Engineer: The target is a plasmid stabilization protein from Coriobacteriales: MERHEVVLAPSVIAAMASITSKDDARRVRRRLEALAFAPHMGMVYDPAYDSARPPHEVLVTFAGHFGIYYTFDEEADEVHVEYLEDSRRDPMGKFQR

The starting antibody Fv, numbered sequentially along each chain, is: VH: QVQLVQSGAEVKKPGASVKVSCKASGYTFTSADAHWVRQAPGQGLEWMGRINNYTGTTKYAPRLQDRVTMTRDTSTSTVYMELSSLRSEDTAVYYCARDGILKGPMDYWGQGTTVTVSS VL: DVVMTQSPLSLPVTLGQPASISCKSSQSLLDSDGFSYVNWFQQRPGQSPRRLIYEVSKRSSGVPDRFSGSGSGTDFTLKISRVEAEDVGVYYCMQDAHDPYTFGQGTRLEIK

Here is the predicted structure of the unmutated complex.
Amino acid sequence: MERHEVVLAPSVIAAMASITSKDDARRVRRRLEALAFAPHMGMVYDPAYDSARPPHEVLVTFAGHFGIYYTFDEEADEVHVEYLEDSRRDPMGKFQR
Amino acid sequence: QVQLVQSGAEVKKPGASVKVSCKASGYTFTSADAHWVRQAPGQGLEWMGRINNYTGTTKYAPRLQDRVTMTRDTSTSTVYMELSSLRSEDTAVYYCARDGILKGPMDYWGQGTTVTVSS
Amino acid sequence: DVVMTQSPLSLPVTLGQPASISCKSSQSLLDSDGFSYVNWFQQRPGQSPRRLIYEVSKRSSGVPDRFSGSGSGTDFTLKISRVEAEDVGVYYCMQDAHDPYTFGQGTRLEIK
């Protein structure tokens, strides 16, 4: 199975470093590795509120209660992970720079 | 290029303390935990502990918990390990190592720092 | 603490022949999702350790495919399909499933 490059935004790197549960961090890492092999596994993210809408269309997949928000760049053949958010928290404003 | 460059060799007397530094370059320092591992002459490897470079939170091996302190300075991308109340059995090469974000623990290692404890 | 027991401790091998190193843990290394956390390191004479394998069977970048890892739970193996002169050194397994992280005692690989 072909592995695609996974590119993490700086905010995602910071979010991963902030995960205090070893099990949660491992779930996130494992899901990111799964994305490298199956970049279309996620669903188009369609939030209930415009204030929770990221600035462009993204796909989402979950590692436990963490949402991984990404795009697949078909031309570069890369997974671009743009946001990592705790799904138990209100995401309003979090997709802003 | 990921690099971990450690401070130079130390000679100490029993009861003193030593502080070893490890300067990281070639990656986002706060994105990866750092570890300290030591190796006594002719012996195997002993994990001493880790530090989360983003939060500063530490976990130490219980055998060393009373004597080891790990800190980091994010402005200089440097981790530190301080071992107090030194004994002759603390004579070892001390290594720092970092975790990979997606690729498991201790994927890059420093060159090692020899600490000699003798009366 | 988890005890990691390696065998053999000394491994003389003829060039071009396979080598196999066993590592057994005193308790299960499975996480809550059924994954095991065992890593293999190589230390060449006078050098820092170098990671070969993580998560039981995943090779680190730049590690030749003649190195492979396998196992689950408590029993783990590092194999070298064809030993080369550059493989001389001490090999360590390490578990990172439980704190504190613990290493095996090492296996010295030598060319006979």
């Amino acid at each position: 199975m072909e592995r695609h490059e996974v590119v993490l935004a700086p905010s995602v790197i910071a979010a991963m470093a902030s995960i205090t549960s070893k099990d949660d961090a491992r779930r996130v890492r494992r899901r990111l590795e799964a994305l490298a092999f199956a970049p279309h596994m996620g669903m188009v993210y369609d939030p209930a509120y415009d204030s929770a809408r990221p600035p462009h269309e993204v796909l989402v997949t979950f590692a436990g209660h963490f949402g991984i928000y990404y795009t697949f760049d078909e031309e570069a053949d890369e997974v671009h992970v743009e946001y990592l958010e705790d799904s138990r928290r209100d995401p309003m404003g979090k997709f802003q720079r | 290029q990921v690099q971990l460059v450690q401070s130079g060799a130390e000679v100490k007397k029993p009861g003193a303390s030593v502080k070893v530094s490890c300067k990281a370059s070639g990656y986002t320092f706060t994105s990866a935990d750092a570890h300290w591992v030591r190796q006594a002459p002719g012996q195997g490897l002993e994990w001493m502990g880790r530090i989360n470079n983003y939060t500063g939170t530490t976990k130490y091996a219980p055998r060393l918990q009373d004597r080891v302190t790990m800190t980091r300075d994010t402005s200089t991308s440097t981790v530190y390990m301080e071992l107090s109340s030194l004994r002759s059995e603390d004579t070892a090469v001390y290594y720092c190592a970092r975790d990979g974000i997606l690729k498991g623990p201790m994927d890059y290692w420093g060159q090692g720092t020899t600490v000699t404890v003798s009366s | 603490d988890v005890v990691m027991t390696q065998s053999p401790l000394s491994l003389p091998v003829t060039l071009g022949q396979p080598a196999s190193i066993s590592c057994k843990s005193s308790q299960s290394l499975l996480d809550s999702d059924g994954f095991s956390y065992v890593n293999w390191f190589q230390q060449r004479p006078g050098q820092s350790p170098r990671r070969l394998i993580y998560e039981v069977s995943k090779r680190s970048s730049g590690v030749p495919d003649r190195f492979s890892g396998s196992g689950s739970g408590t029993d783990f193996t590092l194999k070298i399909s064809r030993v080369e002169a550059e493989d001389v050194g001490v090999y360590y397994c390490m578990q990172d499933a439980h704190d504190p992280y613990t290493f095996g005692q090492g296996t010295r690989l030598e060319i006979k």

Analyst: Every structure and every gain, loss or unchanged result here is computed rather than measured.

Engineer: What happens with light-chain Y37K in CDR-L1 and D99Y in CDR-L3?

Analyst: The variant is a far poorer predicted binder. In the parent, light-chain Y37 rests against target R26 and hydrogen-bonds to R30, while light-chain D99 forms a salt bridge with target K22. The variant cannot be placed reliably, so its contacts are unknown. Adding a positive charge and removing a negative one plausibly suits this basic surface badly.

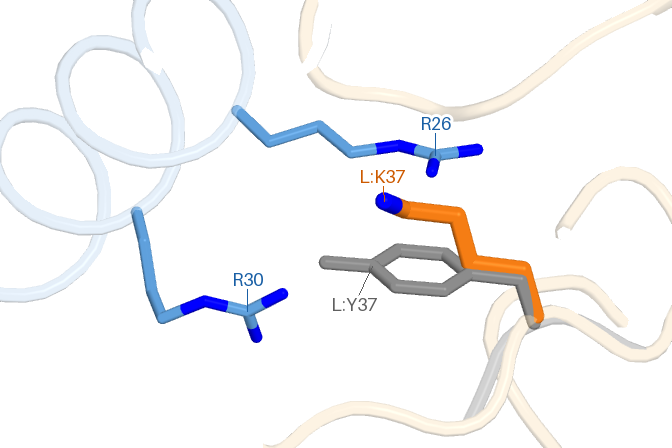
Light-chain Y37K is overlaid on the parent's pose near target R26 and R30, with the old side chain gray, the new one orange and target residues blue. Each close-up shows one of several predicted models, with close polar atoms joined by dashes; only those that persist from model to model count as bonds in the text.

Engineer: What about heavy-chain D107L in CDR-H3 with light-chain L30Q in CDR-L1?

Analyst: They are predicted to be tolerated, without gain, so the parent stays. Neither position holds a steady target contact before or after, although light-chain S32 and D33 lose their polar links to target R27.

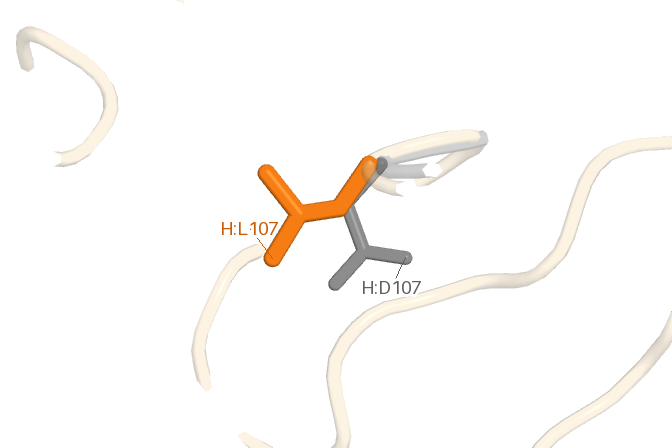
Heavy-chain D107L is shown, with no target residue close enough to draw.

Engineer: And heavy-chain K103R in CDR-H3 with light-chain S32E in CDR-L1?

Analyst: This pair is expected to enhance affinity, and the variant becomes the parent. Heavy-chain R103 remains near the like-charged target R3, but now packs against it and E33, perhaps helped by its broad guanidinium group. Light-chain E32 trades serine's hydrogen bonds to target D23 and R27 for a salt bridge with R27, despite lying near the acidic D23. Heavy-chain L102 also reaches target V6. Either replacement could account for the gain.

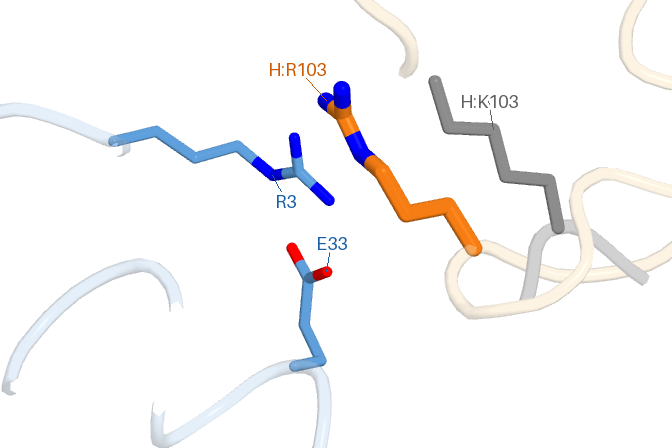
Heavy-chain K103R is shown with target R3 and E33.

Engineer: How do heavy-chain T55L in CDR-H2 and D107K fare?

Analyst: Predicted affinity is about the same, and neither is kept. Heavy-chain T55 only grazes target A17, whereas leucine settles against S18; heavy-chain position 107 still makes no steady contact. The added packing may be offset as heavy-chain S31, L102 and R103 lose theirs with target I13, V6 and R3, respectively.

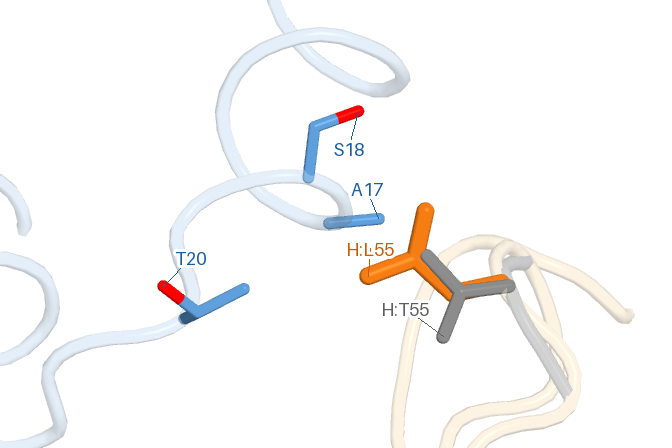
Heavy-chain T55L is shown near target A17, S18 and T20, with the parent overlaid on the new pose.

Engineer: What of heavy-chain G104I in CDR-H3 with light-chain Y37P?

Analyst: The combination is computed to be neutral, leaving the parent in place. Proline still lies against target R26 but lacks the hydroxyl to bond with R30. Isoleucine adds contact with target R29, where glycine had none, and other heavy-chain contacts rearrange. Gains and losses may cancel.

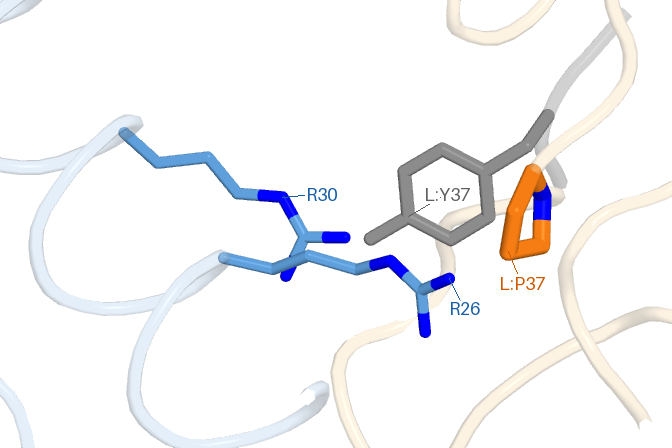
Light-chain Y37P is shown with target R26 and R30.

Engineer: Suppose the replacements are light-chain D31G and Y37N, both in CDR-L1?

Analyst: They are expected to reduce affinity sharply and are dropped. Glycine removes an acid near target D23, and asparagine hydrogen-bonds to target R26 and R30, which looks harmless. However, light-chain D33 switches its salt bridge from target R27 to R30, and heavy-chain L102 comes off target R29. The contacts hardly explain so large a loss; glycine may loosen the loop.

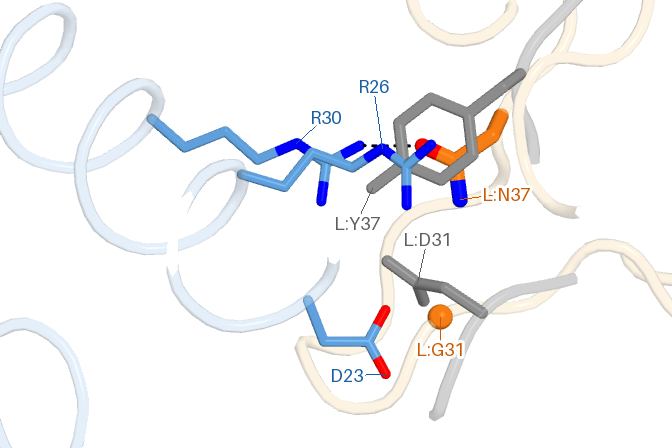
Light-chain Y37N and D31G are shown with target D23, R26 and R30.

Engineer: What comes of heavy-chain L102R in CDR-H3 with light-chain H98E in CDR-L3?

Analyst: By the model, this variant is less likely to bind, so the parent stands. Leucine lies against target V6, R29, L32 and E33. Arginine keeps L32 and E33, forming a salt bridge with the latter, but gives up the rest and brings its charge near target R3. Light-chain E98 merely brushes target K22. The partly hydrophobic patch probably suits leucine better.

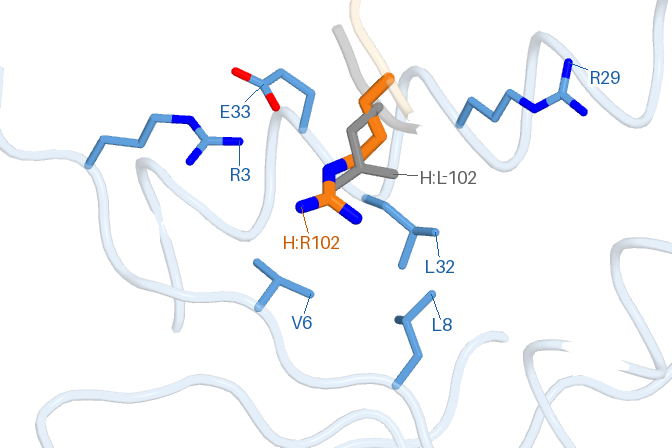
Heavy-chain L102R is shown with target R3, V6, L8, R29, L32 and E33.

Engineer: And heavy-chain T55L and T58A in CDR-H2, with I101V in CDR-H3?

Analyst: Together they are computed to be favorable, and all enter the parent. The contacts do not show why. Valine, like isoleucine, only skims target L8, M16 and R29. Leucine lightly touches target S18 as well as A17, and heavy-chain position 58 has no steady contact either way.

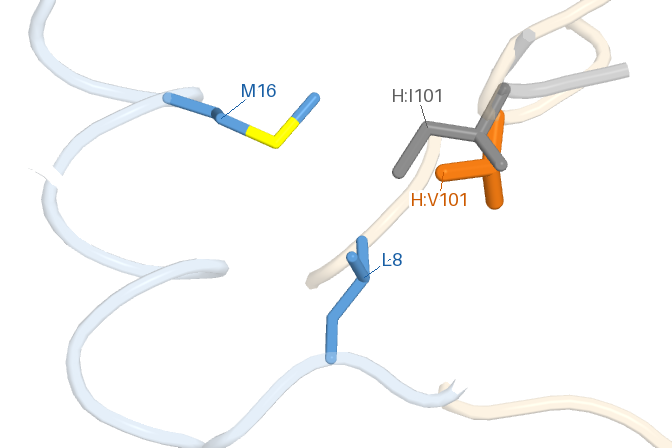
Heavy-chain I101V is shown with target L8 and M16.

Engineer: How about light-chain Y37P with H98Q and Y101D in CDR-L3?

Analyst: That set is predicted to be damaging and is not kept. Light-chain D101 turns a glancing contact with target K22 into a salt bridge, and light-chain Q98 just reaches the same lysine. Proline loses the hydrogen bond to target R30, which pairs with light-chain D31. Heavy-chain L102 and R103 lose packing against target R29 and E33, respectively, so the new charge pairs apparently do not compensate.

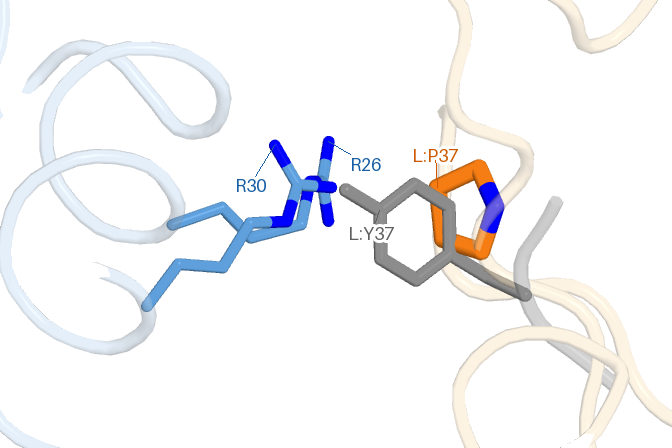
Light-chain Y37P is shown beside target R26 and R30.

Engineer: What do heavy-chain L55V and light-chain D31E and E32L do?

Analyst: They give a poorer predicted binder, and the parent is unchanged. Valine sits more closely against target S18 and also meets T20, while light-chain E31 keeps a negative charge near target D23. Light-chain L32 loses glutamate's packing with target D23 and its salt bridge to R27. That is a plausible cost, though contacts shift elsewhere too.

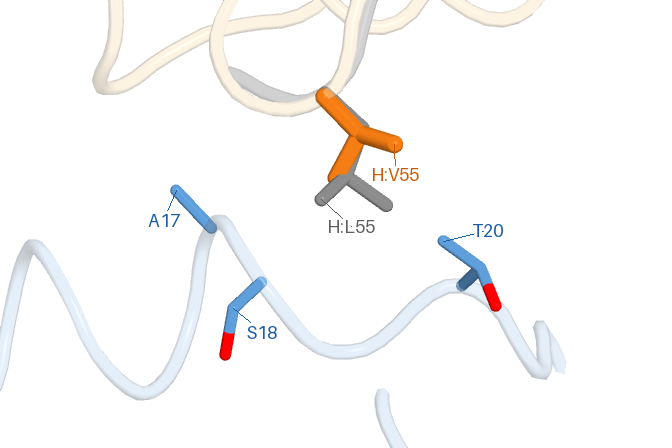
Heavy-chain L55V is shown near target A17, S18 and T20, with the parent overlaid on the new pose.

Engineer: And heavy-chain A32G in CDR-H1 with light-chain Y37P?

Analyst: The pair is computed to be unfavorable and is set aside. Heavy-chain position 32 has no steady target contact with either residue, but neighboring S31 leaves target I13. Proline again forfeits the hydrogen bond to target R30, and a new bridge from light-chain D31 to that arginine seems insufficient.

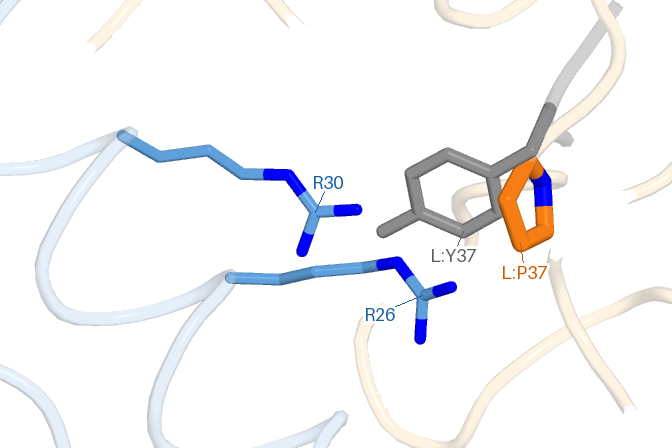
Light-chain Y37P appears with target R26 and R30.

Engineer: What about heavy-chain G56I in CDR-H2 with R103K?

Analyst: These are expected to reduce affinity, so the parent stays. Lysine keeps the like charge near target R3 without arginine's packing against R3 and E33, and heavy-chain L102 loses target V6. Heavy-chain position 56 makes no steady contact before or after, though replacing glycine could strain its loop.

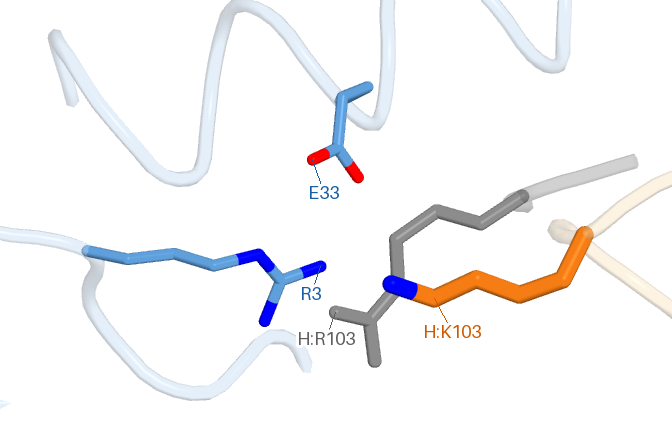
Heavy-chain R103K is shown with target R3 and E33.

Engineer: How do heavy-chain N53L in CDR-H2 and R103Q fare with light-chain H98K?

Analyst: They are predicted to be tolerated, but are not carried forward. Glutamine only grazes target R3, giving up arginine's packing but also its like charge, which may balance out. The other replaced positions have no steady target contact, though they could compensate indirectly.

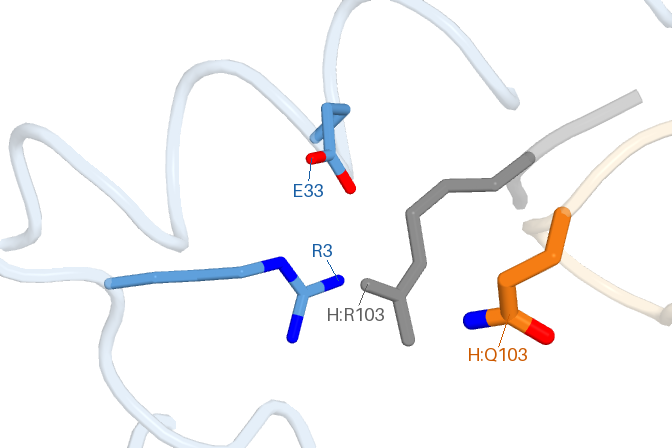
Heavy-chain R103Q is shown with target R3 and E33.

Engineer: And heavy-chain S31G in CDR-H1 and R103K, with light-chain D96S in CDR-L3?

Analyst: The model makes this variant much less likely to bind, and it is discarded. Light-chain S96 retains a backbone hydrogen bond to target R26, but loses the salt bridge there and the backbone bond to K22. Glycine makes only faint contact with target I13, lysine again loses arginine's packing, and light-chain E55 no longer bridges to target R30. Several losses probably add up.

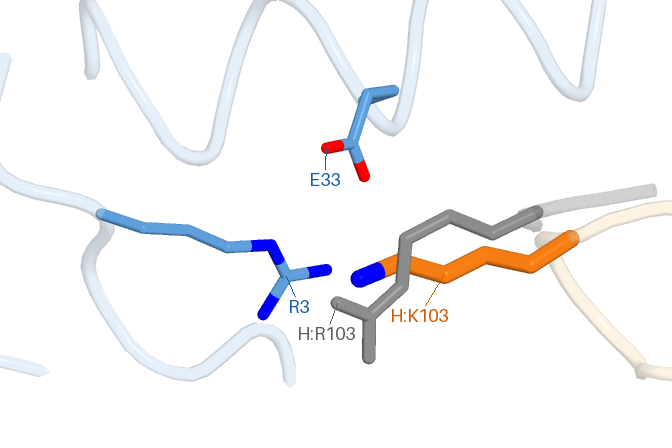
Heavy-chain R103K appears beside target R3 and E33.

Engineer: What happens with heavy-chain N53L and light-chain V38L in CDR-L1?

Analyst: They are predicted to be advantageous, and the variant becomes the parent. Neither position steadily touches the target before or after, so contacts do not explain the gain. An effect on loop shape is possible.

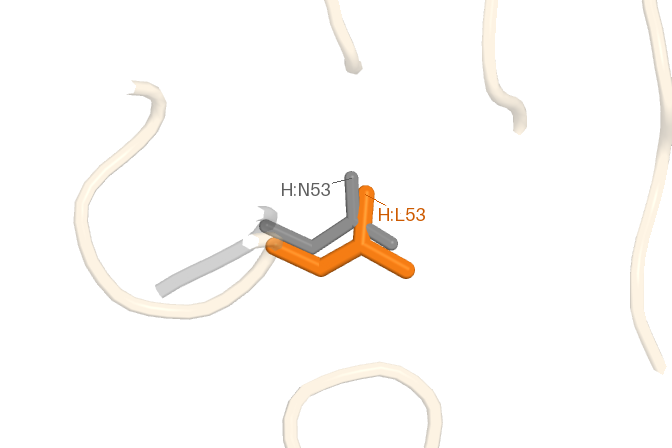
Heavy-chain N53L is shown, with no target residue close enough to draw.

Engineer: Which design is best overall?

Analyst: The one carrying heavy-chain N53L, T55L, T58A, I101V and K103R with light-chain S32E and V38L. It is a far better predicted binder than the start, with moderate confidence in its modelled interface: VH: QVQLVQSGAEVKKPGASVKVSCKASGYTFTSADAHWVRQAPGQGLEWMGRINLYLGTAKYAPRLQDRVTMTRDTSTSTVYMELSSLRSEDTAVYYCARDGVLRGPMDYWGQGTTVTVSS VL: DVVMTQSPLSLPVTLGQPASISCKSSQSLLDEDGFSYLNWFQQRPGQSPRRLIYEVSKRSSGVPDRFSGSGSGTDFTLKISRVEAEDVGVYYCMQDAHDPYTFGQGTRLEIK

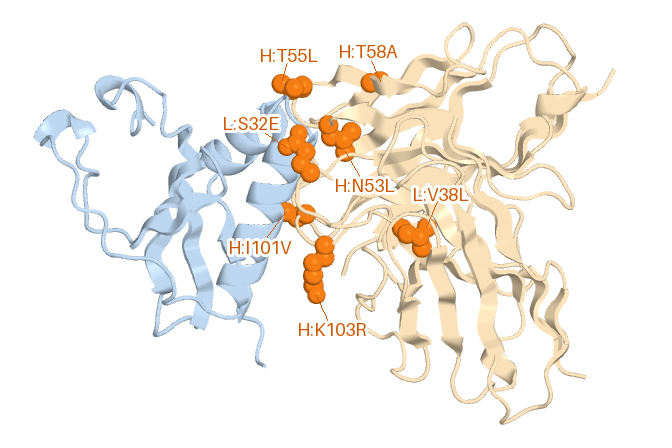
The final complex has the target pale blue, the binder pale orange and side chains that differ from the start as orange spheres.

Engineer: What does this target want from a binder?

Analyst: The predictions favor light-chain acids facing its basic residues: E32 and D33 at target R27, E55 at target R30, D96 at target R26 and D99 at target K22. Light-chain F35 and Y37 add aromatic packing against target R30 and R26, and the tyrosine also hydrogen-bonds to R30.

On the heavy chain, they favor hydrophobic L102 against target V6, R29 and L32, and arginine over lysine at 103, with glutamine tolerated in one combination. Heavy-chain S31 and Y54 cover target I13, A14 and A17, while heavy-chain N52 bonds to the backbone of target A17.

They argue against removing those light-chain acids, putting a positive charge at heavy-chain 102 or, in most combinations, replacing light-chain Y37. Because replacements always come in groups, each single-position preference remains an inference.